Antibody Fv variants against a WGR domain-containing protein

Target, a WGR domain-containing protein from Pseudomonadota: MSHLSQPTSADTPSQPTRFGCLALAYAGKYLPLQVLHSAAGHYIGTRDAEGPVSRESSEYFRSEAAAQQALERGGWSQLPIP

Starting Fv, numbered sequentially along each chain: VH: QVQLQESGAGLVKPSETLSLTCGVAGGSISNHFWSWIRQPPGKGLEWIGEIITERSTNYNPSLKSRVTISVDTSKSQFSLKLSSVTAADTAVYYCARIRDGGDDFTALAYWGQGTLVTVSS VL: DIQMTQSPSILSASVGDRVTITCRASQSIENELAWYQQKPGKAPTLVIYDASNLQSGVPSRFSGTESGTEFTLTISSLQPDDFATYYCQQDYDVLMTFGQGTKLEIK

Computed backbone of the complex, before any changes:
Amino acid sequence: MSHLSQPTSADTPSQPTRFGCLALAYAGKYLPLQVLHSAAGHYIGTRDAEGPVSRESSEYFRSEAAAQQALERGGWSQLPIP
Amino acid sequence: QVQLQESGAGLVKPSETLSLTCGVAGGSISNHFWSWIRQPPGKGLEWIGEIITERSTNYNPSLKSRVTISVDTSKSQFSLKLSSVTAADTAVYYCARIRDGGDDFTALAYWGQGTLVTVSS
Amino acid sequence: DIQMTQSPSILSASVGDRVTITCRASQSIENELAWYQQKPGKAPTLVIYDASNLQSGVPSRFSGTESGTEFTLTISSLQPDDFATYYCQQDYDVLMTFGQGTKLEIK
Repeated sequence: MSHLSQPTSADTPSQPTRFGCLALAYAGKYLPLQVLHSAAGHYIGTRDAEGPVSRESSEYFRSEAAAQQALERGGWSQLPIP
Repeated sequence: QVQLQESGAGLVKPSETLSLTCGVAGGSISNHFWSWIRQPPGKGLEWIGEIITERSTNYNPSLKSRVTISVDTSKSQFSLKLSSVTAADTAVYYCARIRDGGDDFTALAYWGQGTLVTVSS
Repeated sequence: DIQMTQSPSILSASVGDRVTITCRASQSIENELAWYQQKPGKAPTLVIYDASNLQSGVPSRFSGTESGTEFTLTISSLQPDDFATYYCQQDYDVLMTFGQGTKLEIK
């Protein structure tokens, strides 16, 4: 009876590349998250060979470094819809 | 060329909401990071938060539960509300904008004159 | 949070002196550091951005340098207009943080 639940492993901060939920849901593309920029600032999003595909973060960031820090540390919020 | 001016009540009672407005002249309010910073008398500077016009906000985590920053593009203004104030919120409040330059929006190049807000019974 | 520690807290100097003010970051911030000057009753004004670039209109006697997590502001020949409080500020993280300030006073 001691096996009714299994622990899920806690992952380390260096987890594998995460993928864009909005890129999949609205563009049908399975694309890794990365820092991108626009006239409004830096953001976490996705791109393919033809250019930007999705914005995934609600936030805009003042610099590439600030956005990259947020991406690595999970300090950003998932935009619920495009 | 960009000019910023704070306005609002200089005296706020404890537990009430501090409310300030920054008027923006001499430039566009679009696609910039607009910040509020405060400085208690005789003390250092504390960043409160920022807004990108009509898109997103970022707040100092220590104040986030009490802070709202908003923008009114038709009036070229952005505003600060800080709820549930105490004497610790007494400070000179500045509005500011990031420097013009490149792809990165770093350093606060344009500042309002500042306005003292006192929280007192 | 990235903490910025300035030294000294108070610096006494005479007109014509070469002065340096230091700021140490609690972690790497690349060159994402600014220096501000503030006079009593006035708003801060930007002096240096990106660790070493002079803001427009700032006299060339001001300069900034970096080495690792240590940043310095230097005034090569102090003028009467330079007596003020100086703040460093990191812009590497979303949360901007400032040093506690260095008051530069007339000796």

The site comprised the target's loop from Tyr60 to Ser63, the following helix, and the stretch from His37 to His42. In the starting design, both antibody chains surrounded target Arg62, with the heavy chain extending to the histidines and the light chain to the helix. All structures here were computer models, and their effects on binding were calculated rather than measured.

1. The first mutant combined heavy-chain Asn31Asp, Glu50Arg and Ser56Thr with light-chain Tyr92Arg. On the target, the old residues respectively touched Ala39, formed a salt bridge with Arg62, hydrogen-bonded to the Tyr60 backbone and lay against the helix. Predicted affinity was far lower than at the start, and no reliable pose emerged. An arginine facing target Arg62 plausibly caused repulsion, though that change was not tested alone.

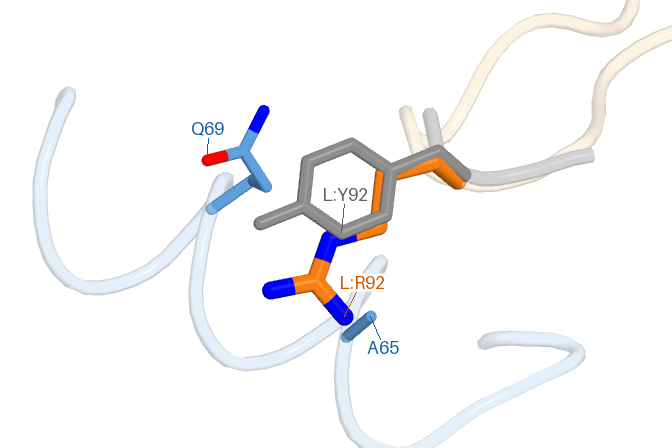
Light-chain Tyr92Arg is overlaid on the earlier pose, with the old side chain gray, the new one orange, and target Ala65 and Gln69 blue. In every panel, a dashed line is a polar contact in that particular model; the discussion ignores those that don't recur across predictions.

2. Heavy-chain Ser56Ala removed a CDR-H2 hydroxyl that hydrogen-bonded to the backbone of target Tyr60. The mutant underperformed the starting design in silico. Alanine only grazed target Ser58, Glu59 and Tyr60, so the missing bond was the likely cost.

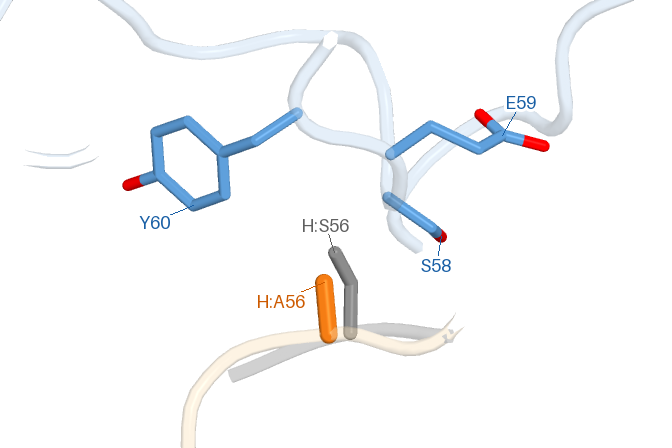
Heavy-chain Ser56Ala is shown with target Ser58, Glu59 and Tyr60.

3. Heavy-chain Phe33Met, Asp103Asn and Asp104Trp came with light-chain Val94Pro. The phenylalanine had rested on target Gly41 and Tyr60 through Arg62, both aspartates had bonded to target His42, and the valine backbone to target Arg62. The modelled interface deteriorated sharply, leaving no dependable pose. Proline lacks a backbone NH and tryptophan needs much more room than aspartate, so either might have contributed.

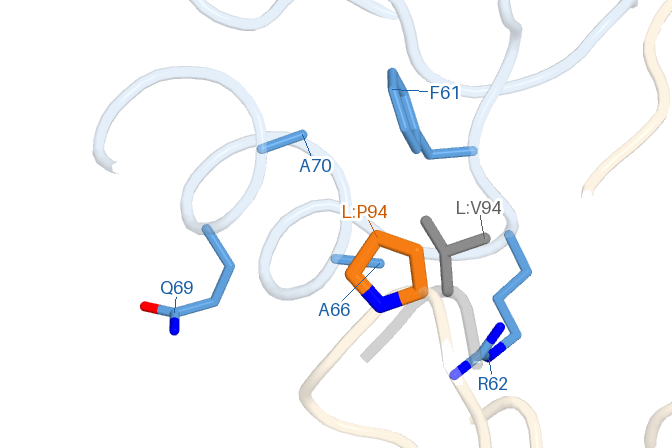
Light-chain Val94Pro appears with target Phe61, Arg62, Ala66, Gln69 and Ala70.

4. Heavy-chain Asp103Tyr replaced a CDR-H3 residue that touched target His37 and bonded through its backbone to target His42. The change was predicted to improve binding, and this became the best design so far. Tyrosine kept that bond, added another from its backbone to target His37, and settled against both histidines and target Glu64. The ring probably covered surface beyond aspartate's reach, while removing a negative charge near the glutamate.

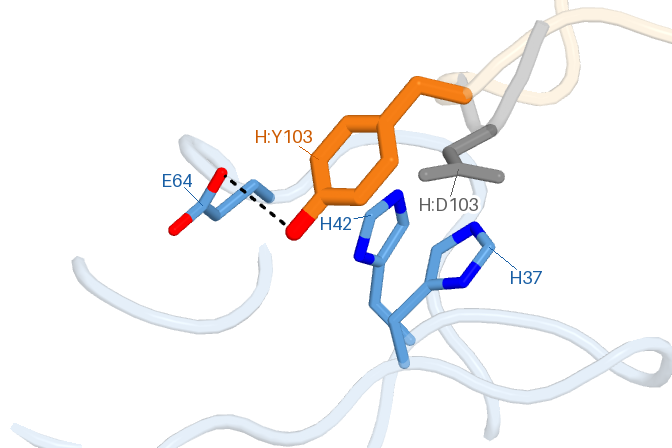
Heavy-chain Asp103Tyr is shown with target His37, His42 and Glu64.

5. Heavy-chain Phe33His and Ile52Gln altered two residues lying against target Tyr60, the phenylalanine also meeting target Gly41, Phe61 and Arg62. Against the best design so far, predicted affinity was much lower. Histidine retained only the arginine contact, while glutamine bonded to the backbone of target Ala40. One new polar bond apparently could not replace the nonpolar cover over the target's aromatic pair.

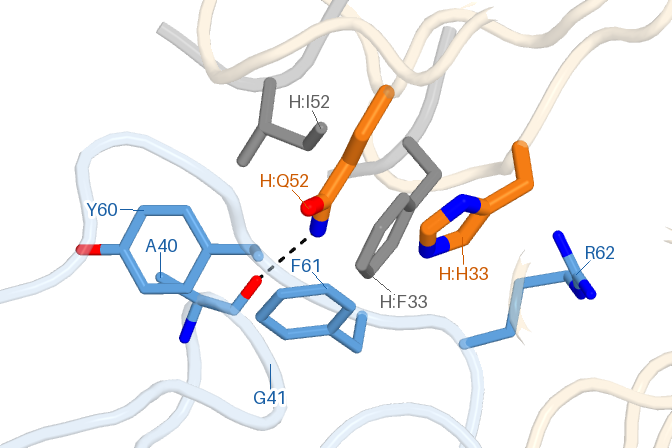
Heavy-chain Phe33His and Ile52Gln appear with target Ala40, Gly41, Tyr60, Phe61 and Arg62.

6. Light-chain Glu32His and Tyr92Thr replaced a glutamate that skimmed target Ser63 and a tyrosine resting on target Ala65 and Gln69. The pair outperformed the best design so far in silico and was carried forward. Histidine remained peripheral, and threonine traded the helix contacts for a backbone hydrogen bond to target Ser63. These contacts did not clearly explain the gain.

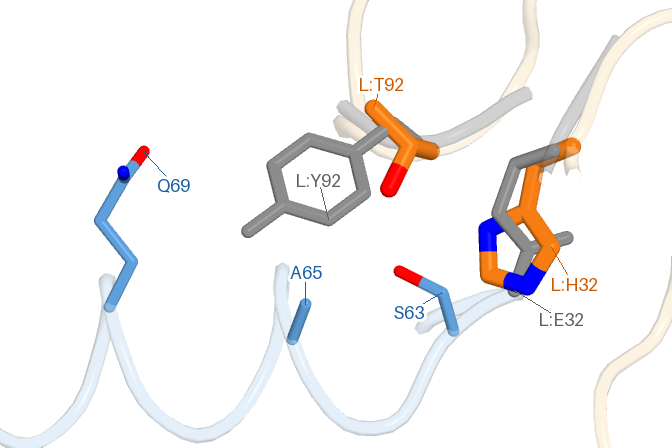
Light-chain Tyr92Thr and Glu32His are shown with target Ser63, Ala65 and Gln69.

7. Heavy-chain Tyr103Gly removed the ring against target His37, His42 and Glu64, while light-chain Met96Leu altered a contact with target Arg62. Together they were predicted to weaken binding greatly. Leucine still met the arginine, but glycine scarcely reached target His42, pointing to lost packing and perhaps a floppier CDR-H3.

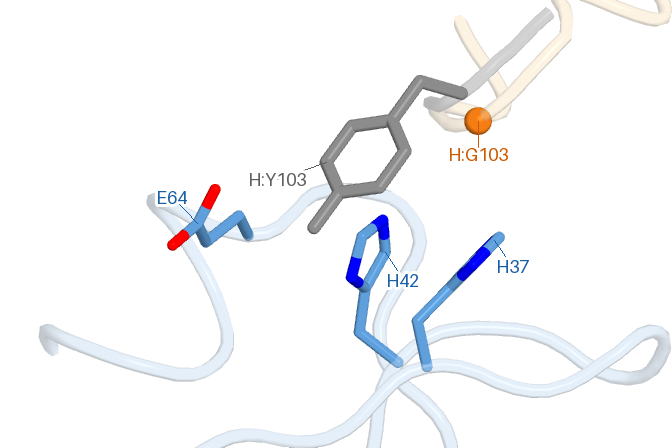
Heavy-chain Tyr103Gly appears with target His37, His42 and Glu64.

8. Heavy-chain Asp104Lys was paired with light-chain Leu95Gly. On the target, the aspartate had touched Ser63 and hydrogen-bonded to His42 and the Glu64 backbone, whereas the leucine only brushed Arg62. This mutant underperformed badly in silico, and its pose was uncertain. Lysine's side chain cannot accept hydrogen bonds as aspartate's does, a likely cost, although glycine may also have loosened CDR-L3.

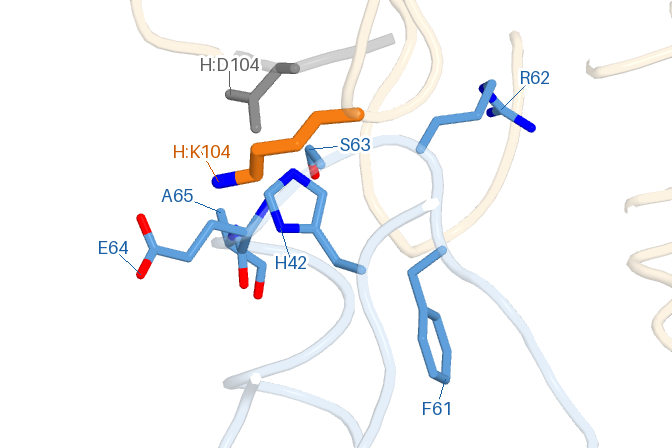
Heavy-chain Asp104Lys is overlaid on the earlier pose beside target His42 and Phe61 through Ala65.

9. Heavy-chain Ile52Thr, Arg55Asn and Asn58Thr accompanied light-chain Asp93Pro. Their respective target partners had been Ala40 and Tyr60, the C-terminal tail, the Tyr60 backbone, and Arg62. Predicted affinity was lower. The three new heavy-chain residues made little or no lasting contact, and proline touched target Ala66 but lost the backbone bond to target Arg62. Thinner CDR-H2 coverage probably contributed.

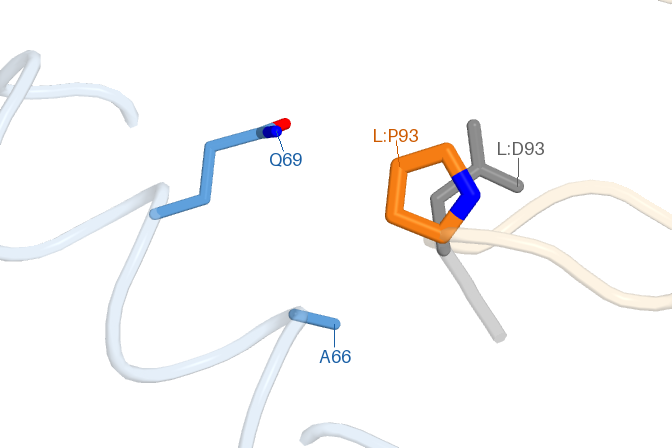
Light-chain Asp93Pro is shown with target Ala66 and Gln69.

10. This mutant carried heavy-chain Thr57Ile, Ile98Leu and Tyr103Ser plus light-chain Glu30Arg. The isoleucine had met target Arg62 and the tyrosine target His37, His42 and Glu64, while the other two were marginal. The modelled interface deteriorated severely. Leucine preserved its contact and the new arginine reached target Ala65, but serine no longer lay against target His42 or Glu64. Losing the ring again seemed the likeliest cause.

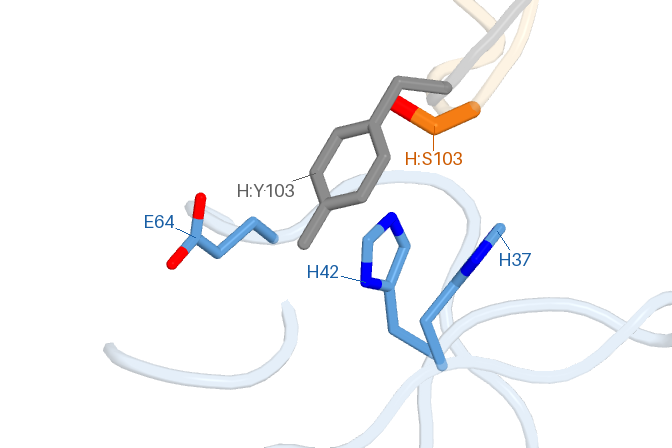
Heavy-chain Tyr103Ser appears with target His37, His42 and Glu64.

11. Heavy-chain Arg55Trp was combined with light-chain Thr92Asp. The arginine had touched target Leu79 and bonded to the backbones of target Ile81 and Pro82, and the threonine backbone to target Ser63. The pair was predicted to impair binding substantially. Tryptophan lay on target Ala40 and Tyr60 instead, and aspartate bonded to target Gln69. Releasing the tail and disturbing nearby CDR-H1 packing may have outweighed these additions.

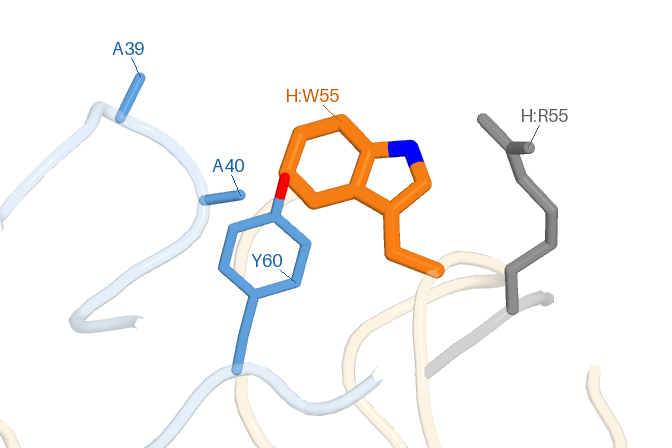
Heavy-chain Arg55Trp is shown with target Ala39, Ala40 and Tyr60, with the old binder overlaid on the new pose.

12. Heavy-chain Asn58Phe and Ile98Val joined light-chain His32Phe and Thr92Tyr. The asparagine had bonded to the target Tyr60 backbone and the isoleucine touched target Arg62; the histidine grazed target Ser63, to which the threonine backbone bonded. Predicted affinity was higher, and all four changes were kept. On the target, the heavy-chain phenylalanine covered Glu59 and Phe61, valine retained Arg62, the light-chain phenylalanine met Ser63 and Ala65, and tyrosine regained Ala65 and Gln69. Broader aromatic packing probably helped, with no single change demonstrably responsible.

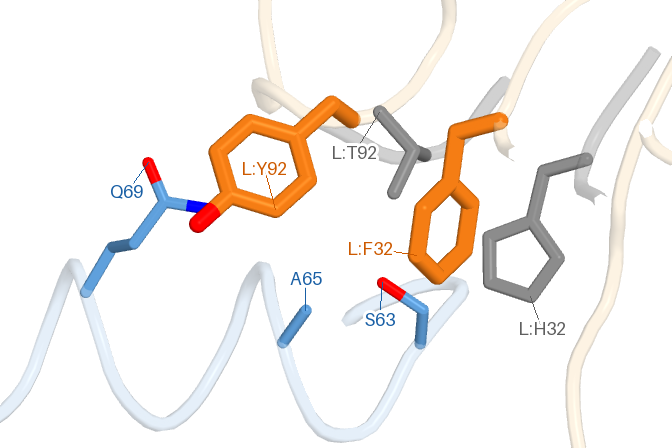
Light-chain Thr92Tyr and His32Phe appear with target Ser63, Ala65 and Gln69.

13. Heavy-chain Arg55Leu, Ser56Asn, Phe58Ile and Phe105Glu were made together. The first three positions had contacted target Leu79 and Glu59 through Phe61, and the last lay against target Gly41 and Arg62. In silico, the mutant underperformed by a wide margin. Leucine lost the tail, asparagine shifted its bond to the target Ser58 backbone, and isoleucine kept its partners. Glutamate held only the backbone bond to target Arg62, suggesting that charge could not substitute for the ring's packing.

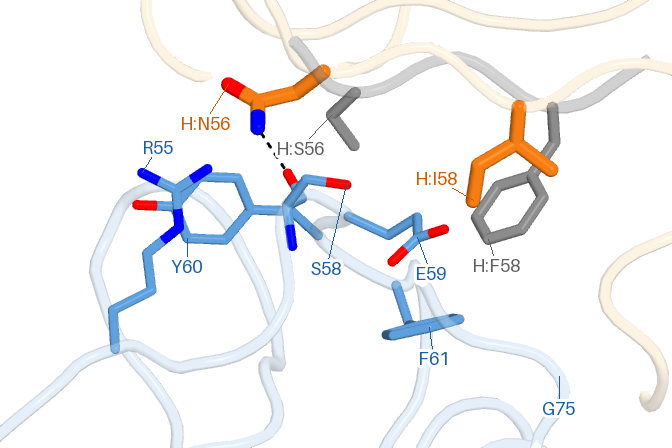
Heavy-chain Phe58Ile and Ser56Asn are shown with target Arg55, Ser58 through Phe61, and Gly75.

14. Heavy-chain Phe33Asp replaced the CDR-H1 ring lying across target Tyr60, Phe61 and Arg62. This alone was predicted to weaken binding drastically. Aspartate made only glancing contact with the arginine, so the position appeared to need nonpolar bulk more than a complementary charge.

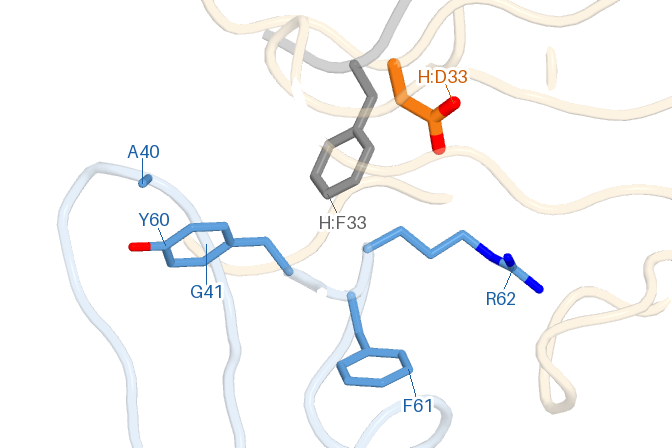
Heavy-chain Phe33Asp appears with target Ala40, Gly41, Tyr60, Phe61 and Arg62.

15. Light-chain Tyr92Gln exchanged the ring resting on target Ala65 and Gln69. Predicted affinity was essentially unchanged, and tyrosine was retained. Glutamine hydrogen-bonded to target Gln69, and the light-chain Leu95 backbone gained a bond to target Arg62, perhaps offsetting the lost packing.

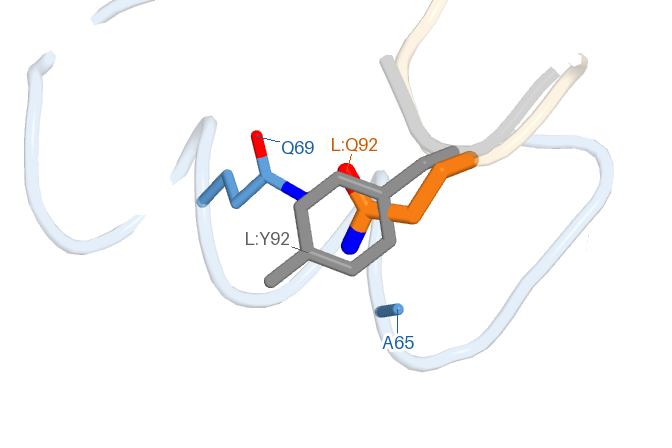
Light-chain Tyr92Gln is shown with target Ala65 and Gln69.

16. Heavy-chain Ser56Ala came with light-chain Phe32Gln. On the target, the serine had touched Glu59 and bonded to the Tyr60 backbone, while the phenylalanine covered Ser63 and Ala65. The modelled interface deteriorated. Alanine met target Tyr60 without a hydrogen bond, and glutamine hardly reached the ring's former partners. The missing hydroxyl probably mattered as in mutant 2, leaving the ring's share uncertain.

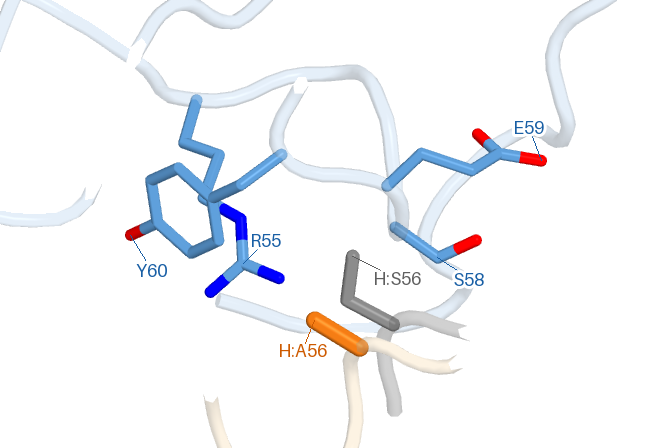
Heavy-chain Ser56Ala appears with target Arg55, Ser58, Glu59 and Tyr60.

The best design overall was mutant 12, with a confidently modelled interface and far higher predicted affinity than the start. Its net changes were heavy-chain Asn58Phe, Ile98Val and Asp103Tyr, and light-chain Glu32Phe.

Final Fv: VH: QVQLQESGAGLVKPSETLSLTCGVAGGSISNHFWSWIRQPPGKGLEWIGEIITERSTFYNPSLKSRVTISVDTSKSQFSLKLSSVTAADTAVYYCARVRDGGYDFTALAYWGQGTLVTVSS VL: DIQMTQSPSILSASVGDRVTITCRASQSIENFLAWYQQKPGKAPTLVIYDASNLQSGVPSRFSGTESGTEFTLTISSLQPDDFATYYCQQDYDVLMTFGQGTKLEIK

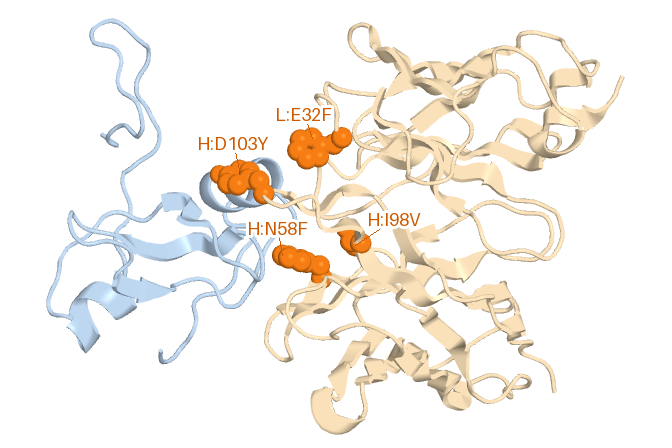
The final complex shows the target in pale blue, the binder in pale orange, and side chains differing from the start as orange spheres.

The predictions favored enclosing target Arg62 with heavy-chain Phe33 and Phe105, an aliphatic residue at heavy-chain position 98, CDR-L3 backbone bonds and a salt bridge from heavy-chain Glu50. Single changes gave the clearest support to a nonpolar ring at heavy-chain position 33, tyrosine at heavy-chain 103 against the target histidines, and serine at heavy-chain 56 bonding to the target Tyr60 backbone.

Less directly, the predictions for combined changes favored heavy-chain Asp104 as a hydrogen-bond acceptor, heavy-chain Arg55 reaching the target's tail, and phenylalanines at heavy-chain 58 and light-chain 32. Light-chain position 92 accepted tyrosine or glutamine about equally. The models argued against small or charged replacements for the central rings, positive charges at heavy-chain 50 or 104, and proline or glycine in CDR-L3, although the last two cautions rested entirely on mutants with several changes.